# Nanobody substitutions against a Mucilaginibacter thioredoxin

The target was a thiol-disulfide isomerase/thioredoxin from Mucilaginibacter, possibly one domain of a larger protein.

Target sequence: MKKTILILCLITLVGVATKAQSTSINSFIADDQGILINSIAPDIVLPGINGYDIDANKSNYKYLLVNFWASWDRASRKQNPYFIKALDKFQSQGFGIMSVSVDSNVDFWQQAIKEDGTSGFLHLIDRDGLKSVYLKEFKVDFIPANFLIDNTGKVIAKNLRKNELYKLLATLLPDH

The binder was a 112-residue nanobody, numbered sequentially rather than by an antibody scheme.

Starting sequence: EVQLVESGGGLVQAGGSLRLSCVASGIKISRHYMAWYRQPPGNERDWVATIASGFTEYADSVKGRFTVSRDNAKNTLYLQMNSLEPEDTATYYCWDFQSDIWGQGTLVTVSS

A model of the two together, with the target as the first chain:
């Protein structure tokens, strides 16, 4: 009865259910770190693989995933197969991935790119590591962290895990 | 054996166009991070253009004139060079990040 009442209270009240559903959705999110949904993402200018600075705010993506990771962080590397799957499906429709590493060692960074098969991503490195100004500007408390950004620079989703990115992109870029 | 082979170089007058090709064998280059470099006579190798999955980037000296592209079915990287200038005279190389393999180069000479 008490458990059933709690479930029914969350489901059956439209006004309260909307608020309770929002609260329940938030309670299932593993983390809510990072800048707020609907805010404008900070610009990033960092060296790419060739050592030249890349200004990511010049890109022509419909949607851009900004991904903060490091070669030494197993959790962030485990996301790469899911990001590759999404890129394979949606890149022709204007989806791109910008991976910002907080590695201090360029060789470990580049070796991880080769090992993970992510050489097709826009790879940037911030050798300031965990002191990166971009971690601070994006309000990232820990890696991995990611932000899905639309073509106006607005954050439309964050901290997508596993197939969540693919599923969201499927709704945003249906069958084109 | 992994190889990259450039072609399409030659002599062209200023203002002209060339298209360079880089045919890969022994690897599949789809979605690879790849780049064009050039080495002017008597000078060091300079970065020209990069292509990866979802982006391209160009050196300031070639922006608006050069276009890098890829045909995955032909396993071939291209560099379309328009509005060529004498300063574009160089040996042009393609490079694949994944394999760390360079082509042997193709000479482009832009006259007066």
């Amino acid at each position: 009865m008490k458990k059933t009442i709690l479930i029914l209270c969350l489901i059956t009240l439209v006004g309260v259910a909307t608020k309770a559903q929002s609260t329940s959705i938030n309670s299932f999110i593993a983390d809510d770190q990072g800048i707020l949904i609907n805010s404008i993402a900070p610009d990033i200018v960092l060296p790419g693989i060739n050592g030249y600075d890349i200004d990511a705010n010049k890109s022509n993506y419909k949607y851009l995933l900004v991904n903060f990771w490091a070669s030494w962080d197993r959790a962030s590397r485990k996301q790469n197969p899911y990001f590759i799957k999404a890129l394979d499906k949606f890149q022709s429709q204007g989806f791109g991935i910008m991976s910002v590493s907080v590695d201090s060692n360029v060789d470990f960074w580049q070796q991880a790119i080769k090992e993970d098969g992510t050489s097709g991503f826009l790879h940037l490195i911030d050798r300031d590591g965990l002191k990166s100004v971009y971690l601070k500007e994006f309000k990232v408390d820990f890696i991995p962290a990611n932000f899905l950004i639309d073509n106006t620079g607005k954050v439309i989703a964050k901290n997508l895990r596993k197939n969540e990115l693919y599923k969201l992109l499927a709704t945003l870029l249906p069958d084109h | 054996e992994v190889q990259l082979v450039e072609s399409g170089g030659g002599l062209v007058q200023a203002g002209g166009s060339l298209r360079l090709s880089c045919v890969a064998s022994g690897i599949k280059i789809s979605r690879h991070y790849m780049a064009w470099y050039r080495q002017p006579p008597g000078n060091e190798r300079d970065w020209v253009a990069t292509i990866a999955s979802g982006f391209t980037e160009y050196a300031d000296s070639v922006k608006g004139r050069f276009t890098v592209s890829r045909d995955n079915a032909k396993n071939t990287l291209y560099l379309q060079m328009n509005s060529l200038e004498p300063e574009d005279t160089a040996t042009y190389y393609c490079w694949d990040f994944q394999s760390d393999i360079w082509g042997q180069g193709t000479l482009v000479t832009v006259s007066s």

The site combined the target's loop residues Ile49, Tyr61 and Ser119 to Phe121, strand residues Tyr52 and Leu122, and helical residues including Asp88, Gln91, Ile113 and Lys114. All structures and outcomes were computed, not measured in a laboratory.

## 1. G54E/F97V

Swapping in G54E/F97V gave a weaker predicted binder. In CDR2, the Gly54 backbone had hydrogen-bonded to target Tyr61. In CDR3, Phe97 had packed against target Ile49, Gln110, Ile113 and Lys114. Valine probably covered less of that patch, but the variant could not be placed reliably, and neither substitution was isolated.

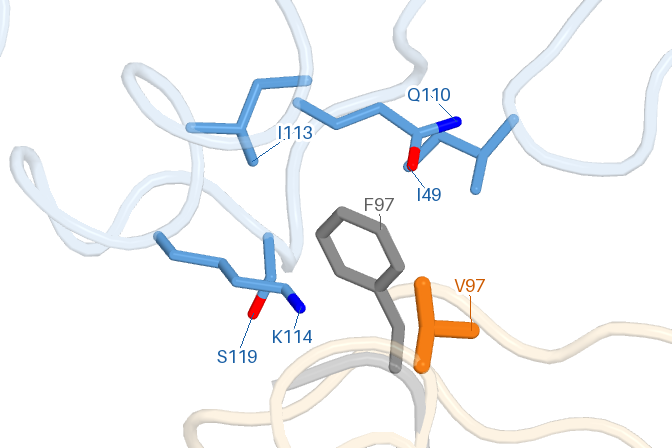
F97V, with the variant laid onto the earlier pose, near target Ile49, Ile113 and Lys114 (old side chain gray, new orange, target blue). Here and below, any dashes link polar atoms that lie close in one sampled model; the discussion ignores those that don't recur across predictions.

## 2. Y33W/F97G

Of the starting design and the Y33W/F97G variant, the better predicted binder was the starting design. Tyr33 in CDR1 had rested against target Ile49 and Ser119. Tryptophan added bulk there while glycine removed the Phe97 ring. Either could have mattered, and no dependable pose emerged.

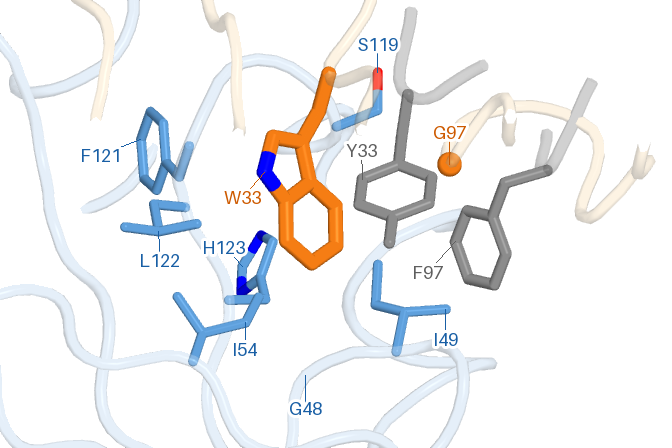
Y33W/F97G with target Ile49, Ser119 and Phe121.

## 3. F55M

Put simply, F55M made the binder stick less tightly in the prediction. Phe55 in CDR2 had packed against target Phe121 and Leu122. Methionine is also hydrophobic, so greasiness alone was apparently insufficient. Its placement was too uncertain to explain the loss.

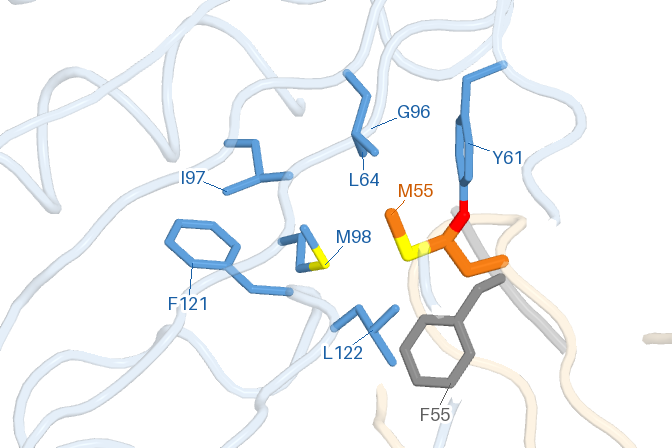
F55M with target Tyr61, Phe121 and Leu122.

## 4. R31Q

With R31Q, modelled binding was about as tight as before. Arg31 in CDR1 had formed a salt bridge with target Asp88. Glutamine replaced it with a hydrogen bond and kept the backbone bond to target Gly120, suggesting that a neutral donor could serve. Arg31 was retained.

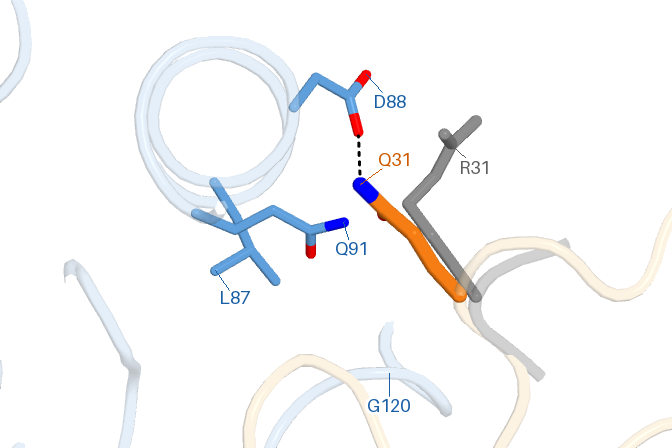
R31Q with target Asp88, Gln91 and Gly120.

## 5. R31K/Y33N

For R31K/Y33N, the prediction was worse binding. Lysine preserved the charge that had paired with target Asp88, on a shorter side chain, while asparagine removed the ring beside target Ile49. Without a trustworthy pose, the loss could not be assigned to either.

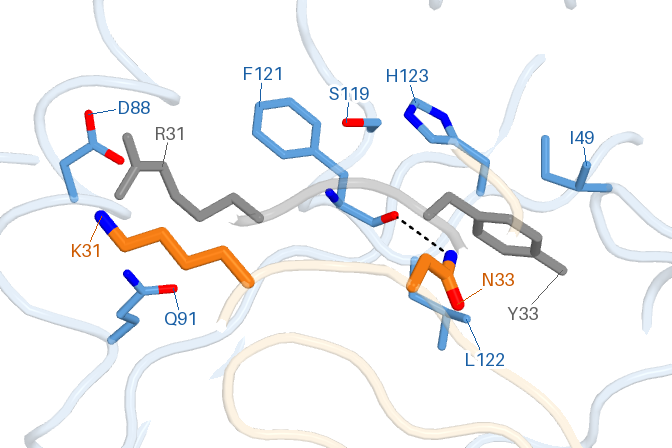
R31K/Y33N with target Ile49, Asp88 and Ser119.

## 6. Y33E/F97D

Y33E/F97D was predicted to be detrimental relative to the starting design. Both aromatic residues that had touched target Ile49 became acidic, and the model found no convincing arrangement. Burying a carboxylate against nonpolar residues such as target Ile49 and Ile113 is generally costly.

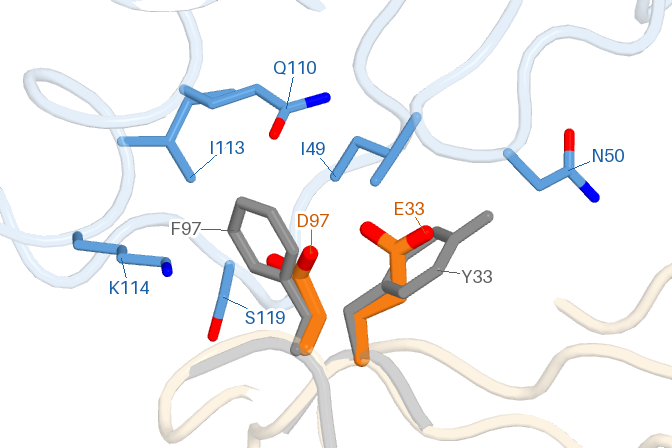
Y33E/F97D, with the variant laid onto the earlier pose, near target Ile49, Ile113 and Ser119.

## 7. Y33E

Swapping in Y33E alone gave a stronger predicted binder, which became the best design so far. Glu33 still packed against target Ile49 and kept the backbone bond to target Ser119, but no longer packed on that serine. Binder Ser53 exchanged its hydrogen bond with target Gln91 for one to the target Ile97 backbone and met target Leu87, while the binder's Ser30 backbone took up Gln91. The benefit may have come from this resettling. The result also implicated F97D in the preceding loss.

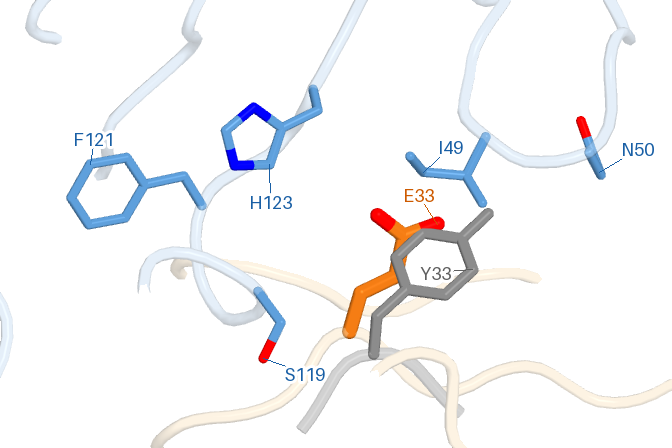
Y33E with target Ile49, Asn50 and Ser119.

## 8. R31Y

Between the best design so far and its R31Y variant, the prediction favored the former by a wide margin. Arg31 had paired with target Asp88 and made backbone bonds to target Ser119 and Gly120. The variant had no reliable pose. Since neutral glutamine had been tolerated, the rigid ring was a likelier cause than the lost charge.

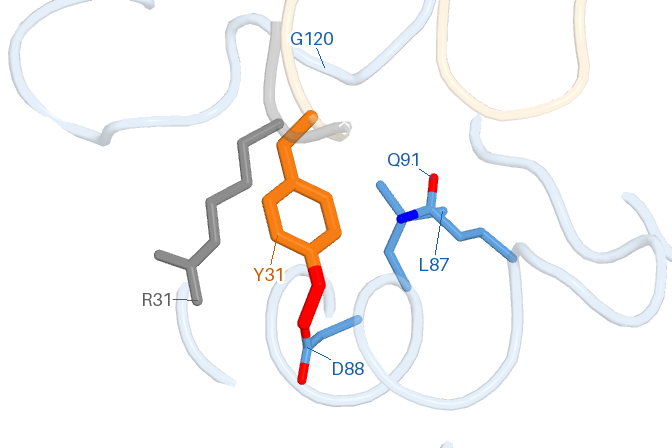
R31Y with target Leu87, Asp88 and Gly120.

## 9. S53N/E57V

In short, S53N/E57V left predicted binding about unchanged and was not kept. In CDR2, Asn53 added a hydrogen bond to the target Gly120 backbone and packed there instead of on target Phe121. Val57 still touched target Ile54 but lost glutamate's bond to target Ser59. Bonds from binder Ser30 and Arg70 to target Gln91 also disappeared, so gains and losses may have cancelled.

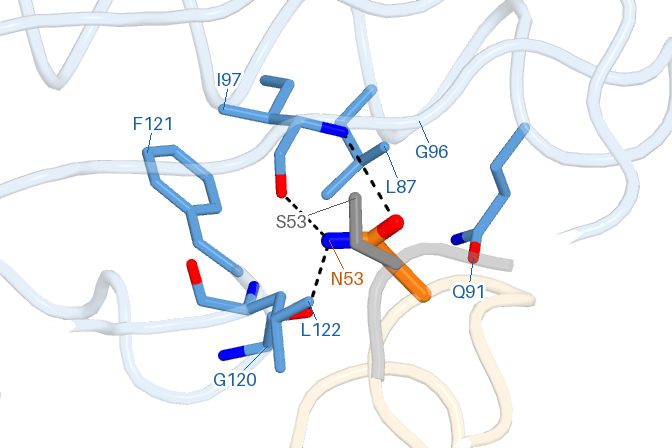
S53N with target Leu87, Ile97 and Gly120.

## 10. F55L/E57Q

With F55L/E57Q, modelled binding was far tighter, and this variant became the best design so far. Leu55 touched the same target residues as Phe55 had in the Y33E design: Ser59, Tyr61, Leu64, Gly96 and Leu122. Gln57 kept the contacts with target Ile54 and Ser59 and added a hydrogen bond to the target Asp55 backbone. An amide can donate to a backbone carbonyl, which a carboxylate cannot, although this pair did not separate the two contributions.

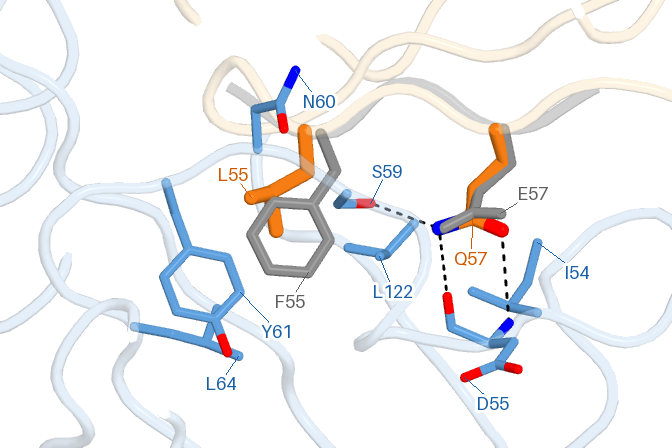
F55L/E57Q with target Ile54, Asp55, Ser59 and Tyr61.

## 11. G54T

For G54T, the prediction was essentially no change, and Gly54 stayed. Glycine had only grazed target Asn60 and Gln91, whereas threonine packed against target Gly94 and Phe95. Neighboring binder Ser53 lost hydrogen bonds to the backbones of target Ile97 and Gly120, possibly offsetting the new packing.

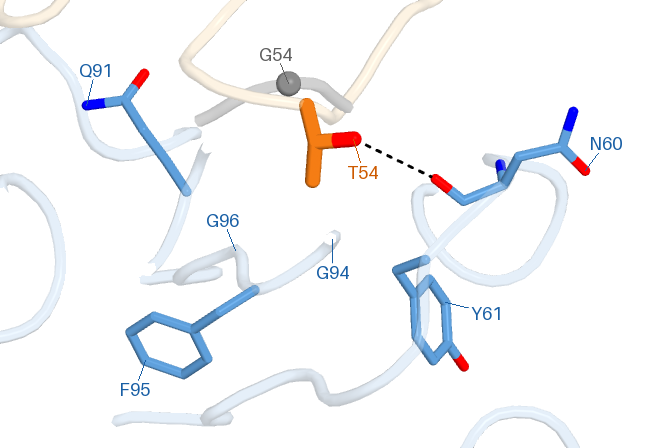
G54T with target Asn60, Gly94 and Phe95.

## 12. Q57E

Q57E was predicted to be detrimental relative to the best design so far. The restored glutamate kept the contacts with target Ile54 and Ser59 but lost the bond to the target Asp55 backbone. This reversion isolated a benefit of Gln57, plausibly from its donor group or from avoiding negative charge near that aspartate.

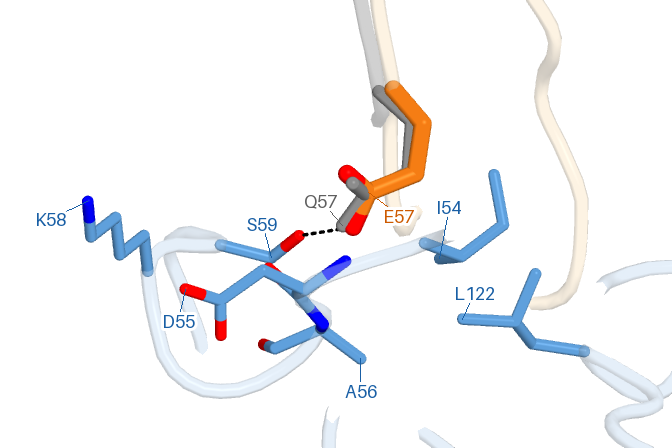
Q57E with target Ile54, Asp55 and Ser59.

## 13. F97S

Swapping in F97S gave a weaker predicted binder. Phe97 had spanned target Ile49, Gln110, Ile113, Lys114 and Ser119, while serine merely brushed Ile49. A new salt bridge between binder Asp60 and target Lys58 did not compensate. This single substitution supported the need for a large nonpolar side chain here.

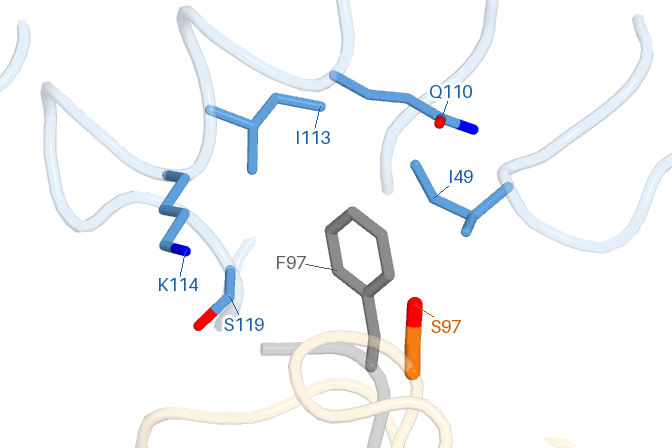
F97S with target Ile49, Gln110, Ile113 and Lys114.

## 14. L55V/Q98S

Of the best design so far and its L55V/Q98S variant, the former was by far the better predicted binder. Val55 kept target Gly96 and Leu122 but no longer reached target Ser59, Tyr61 or Leu64. In CDR3, Gln98 had packed against target Lys114 and Ser119 and hydrogen-bonded to the latter, whereas Ser98 scarcely reached either. Either shortening could have contributed, despite new bonds from binder Thr56 to target Asn60.

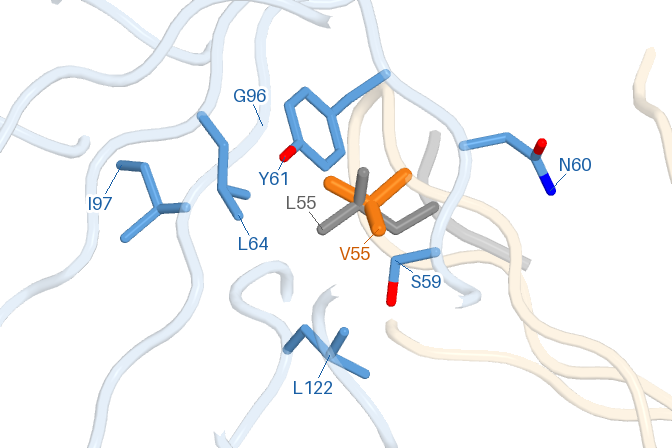
L55V with target Ser59, Tyr61, Leu64 and Leu122.

## 15. A52V/L55T

Put simply, A52V/L55T made the binder stick more tightly in the prediction, and both substitutions were kept. Val52 in CDR2 added packing on target Gly120 to alanine's contact with target Leu122. Thr55 gave up much of leucine's packing but retained Leu122 and hydrogen-bonded to target Tyr61 through both backbone and side chain. The binder's Gly54 backbone also gained a bond to target Asn60. Threonine's hydroxyl may have supplied what the similarly sized valine had lacked at position 55, but neither substitution was tested alone.

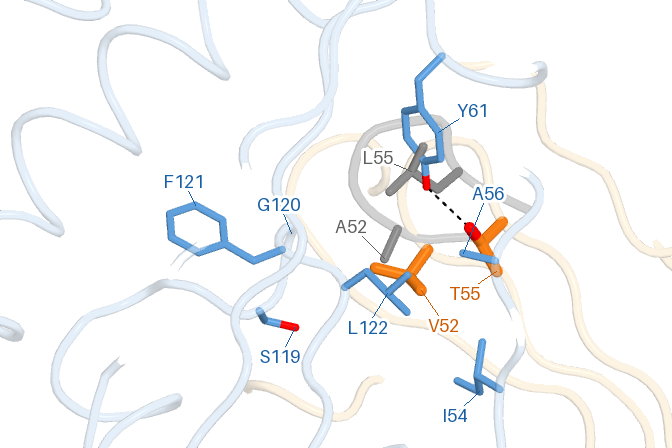
A52V/L55T with target Tyr61, Gly120 and Leu122.

## The overall best design and the target's preferences

The last variant was the best overall, carrying Y33E/A52V/F55T/E57Q relative to the start. Its predicted binding was far better than that of the starting design, and its interface was modelled with confidence.

Final sequence: EVQLVESGGGLVQAGGSLRLSCVASGIKISRHEMAWYRQPPGNERDWVATIVSGTTQYADSVKGRFTVSRDNAKNTLYLQMNSLEPEDTATYYCWDFQSDIWGQGTLVTVSS

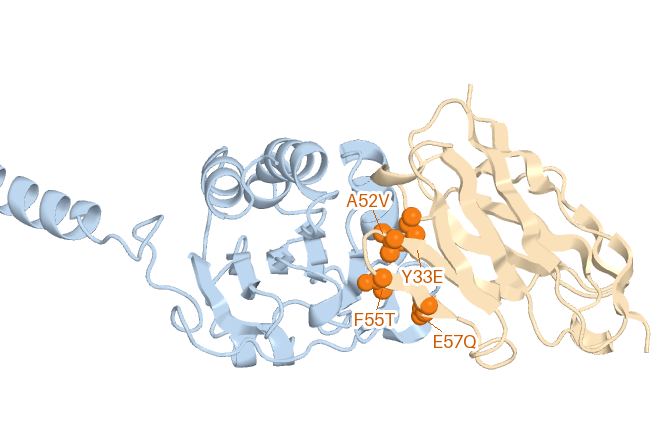
The final complex, with the target pale blue, the binder pale orange and side chains that differ from the start as orange spheres.

In CDR1, the predictions favored arginine or glutamine at position 31, facing target Asp88, and glutamate over tyrosine at 33, beside target Ile49. The backbones of these binder residues bonded to target Gly120 and Ser119, respectively.

In CDR2, they favored Val52 together with Thr55, combining compact packing on target Leu122 with hydrogen bonds to target Tyr61. Position 57 did better with a neutral amide than with an acid. In the final model, Gln57 packed on target Ile54 and bonded to target Asn50 and the Asp53 backbone. Positions 53 and 54 tolerated the changes tried in trials 9 and 11 without gaining from them.

In CDR3, they favored the large nonpolar Phe97 against target Ile49, Ile113 and Lys114. Gln98 also contacted Lys114, although its contribution was never isolated. Framework Trp47 packed on target Asn50 and Tyr52 and was never varied.

The predictions argued against tyrosine at binder position 31, methionine at 55, glutamate at 57, small or acidic residues at 97, and the combined shortening of positions 55 and 98 to valine and serine.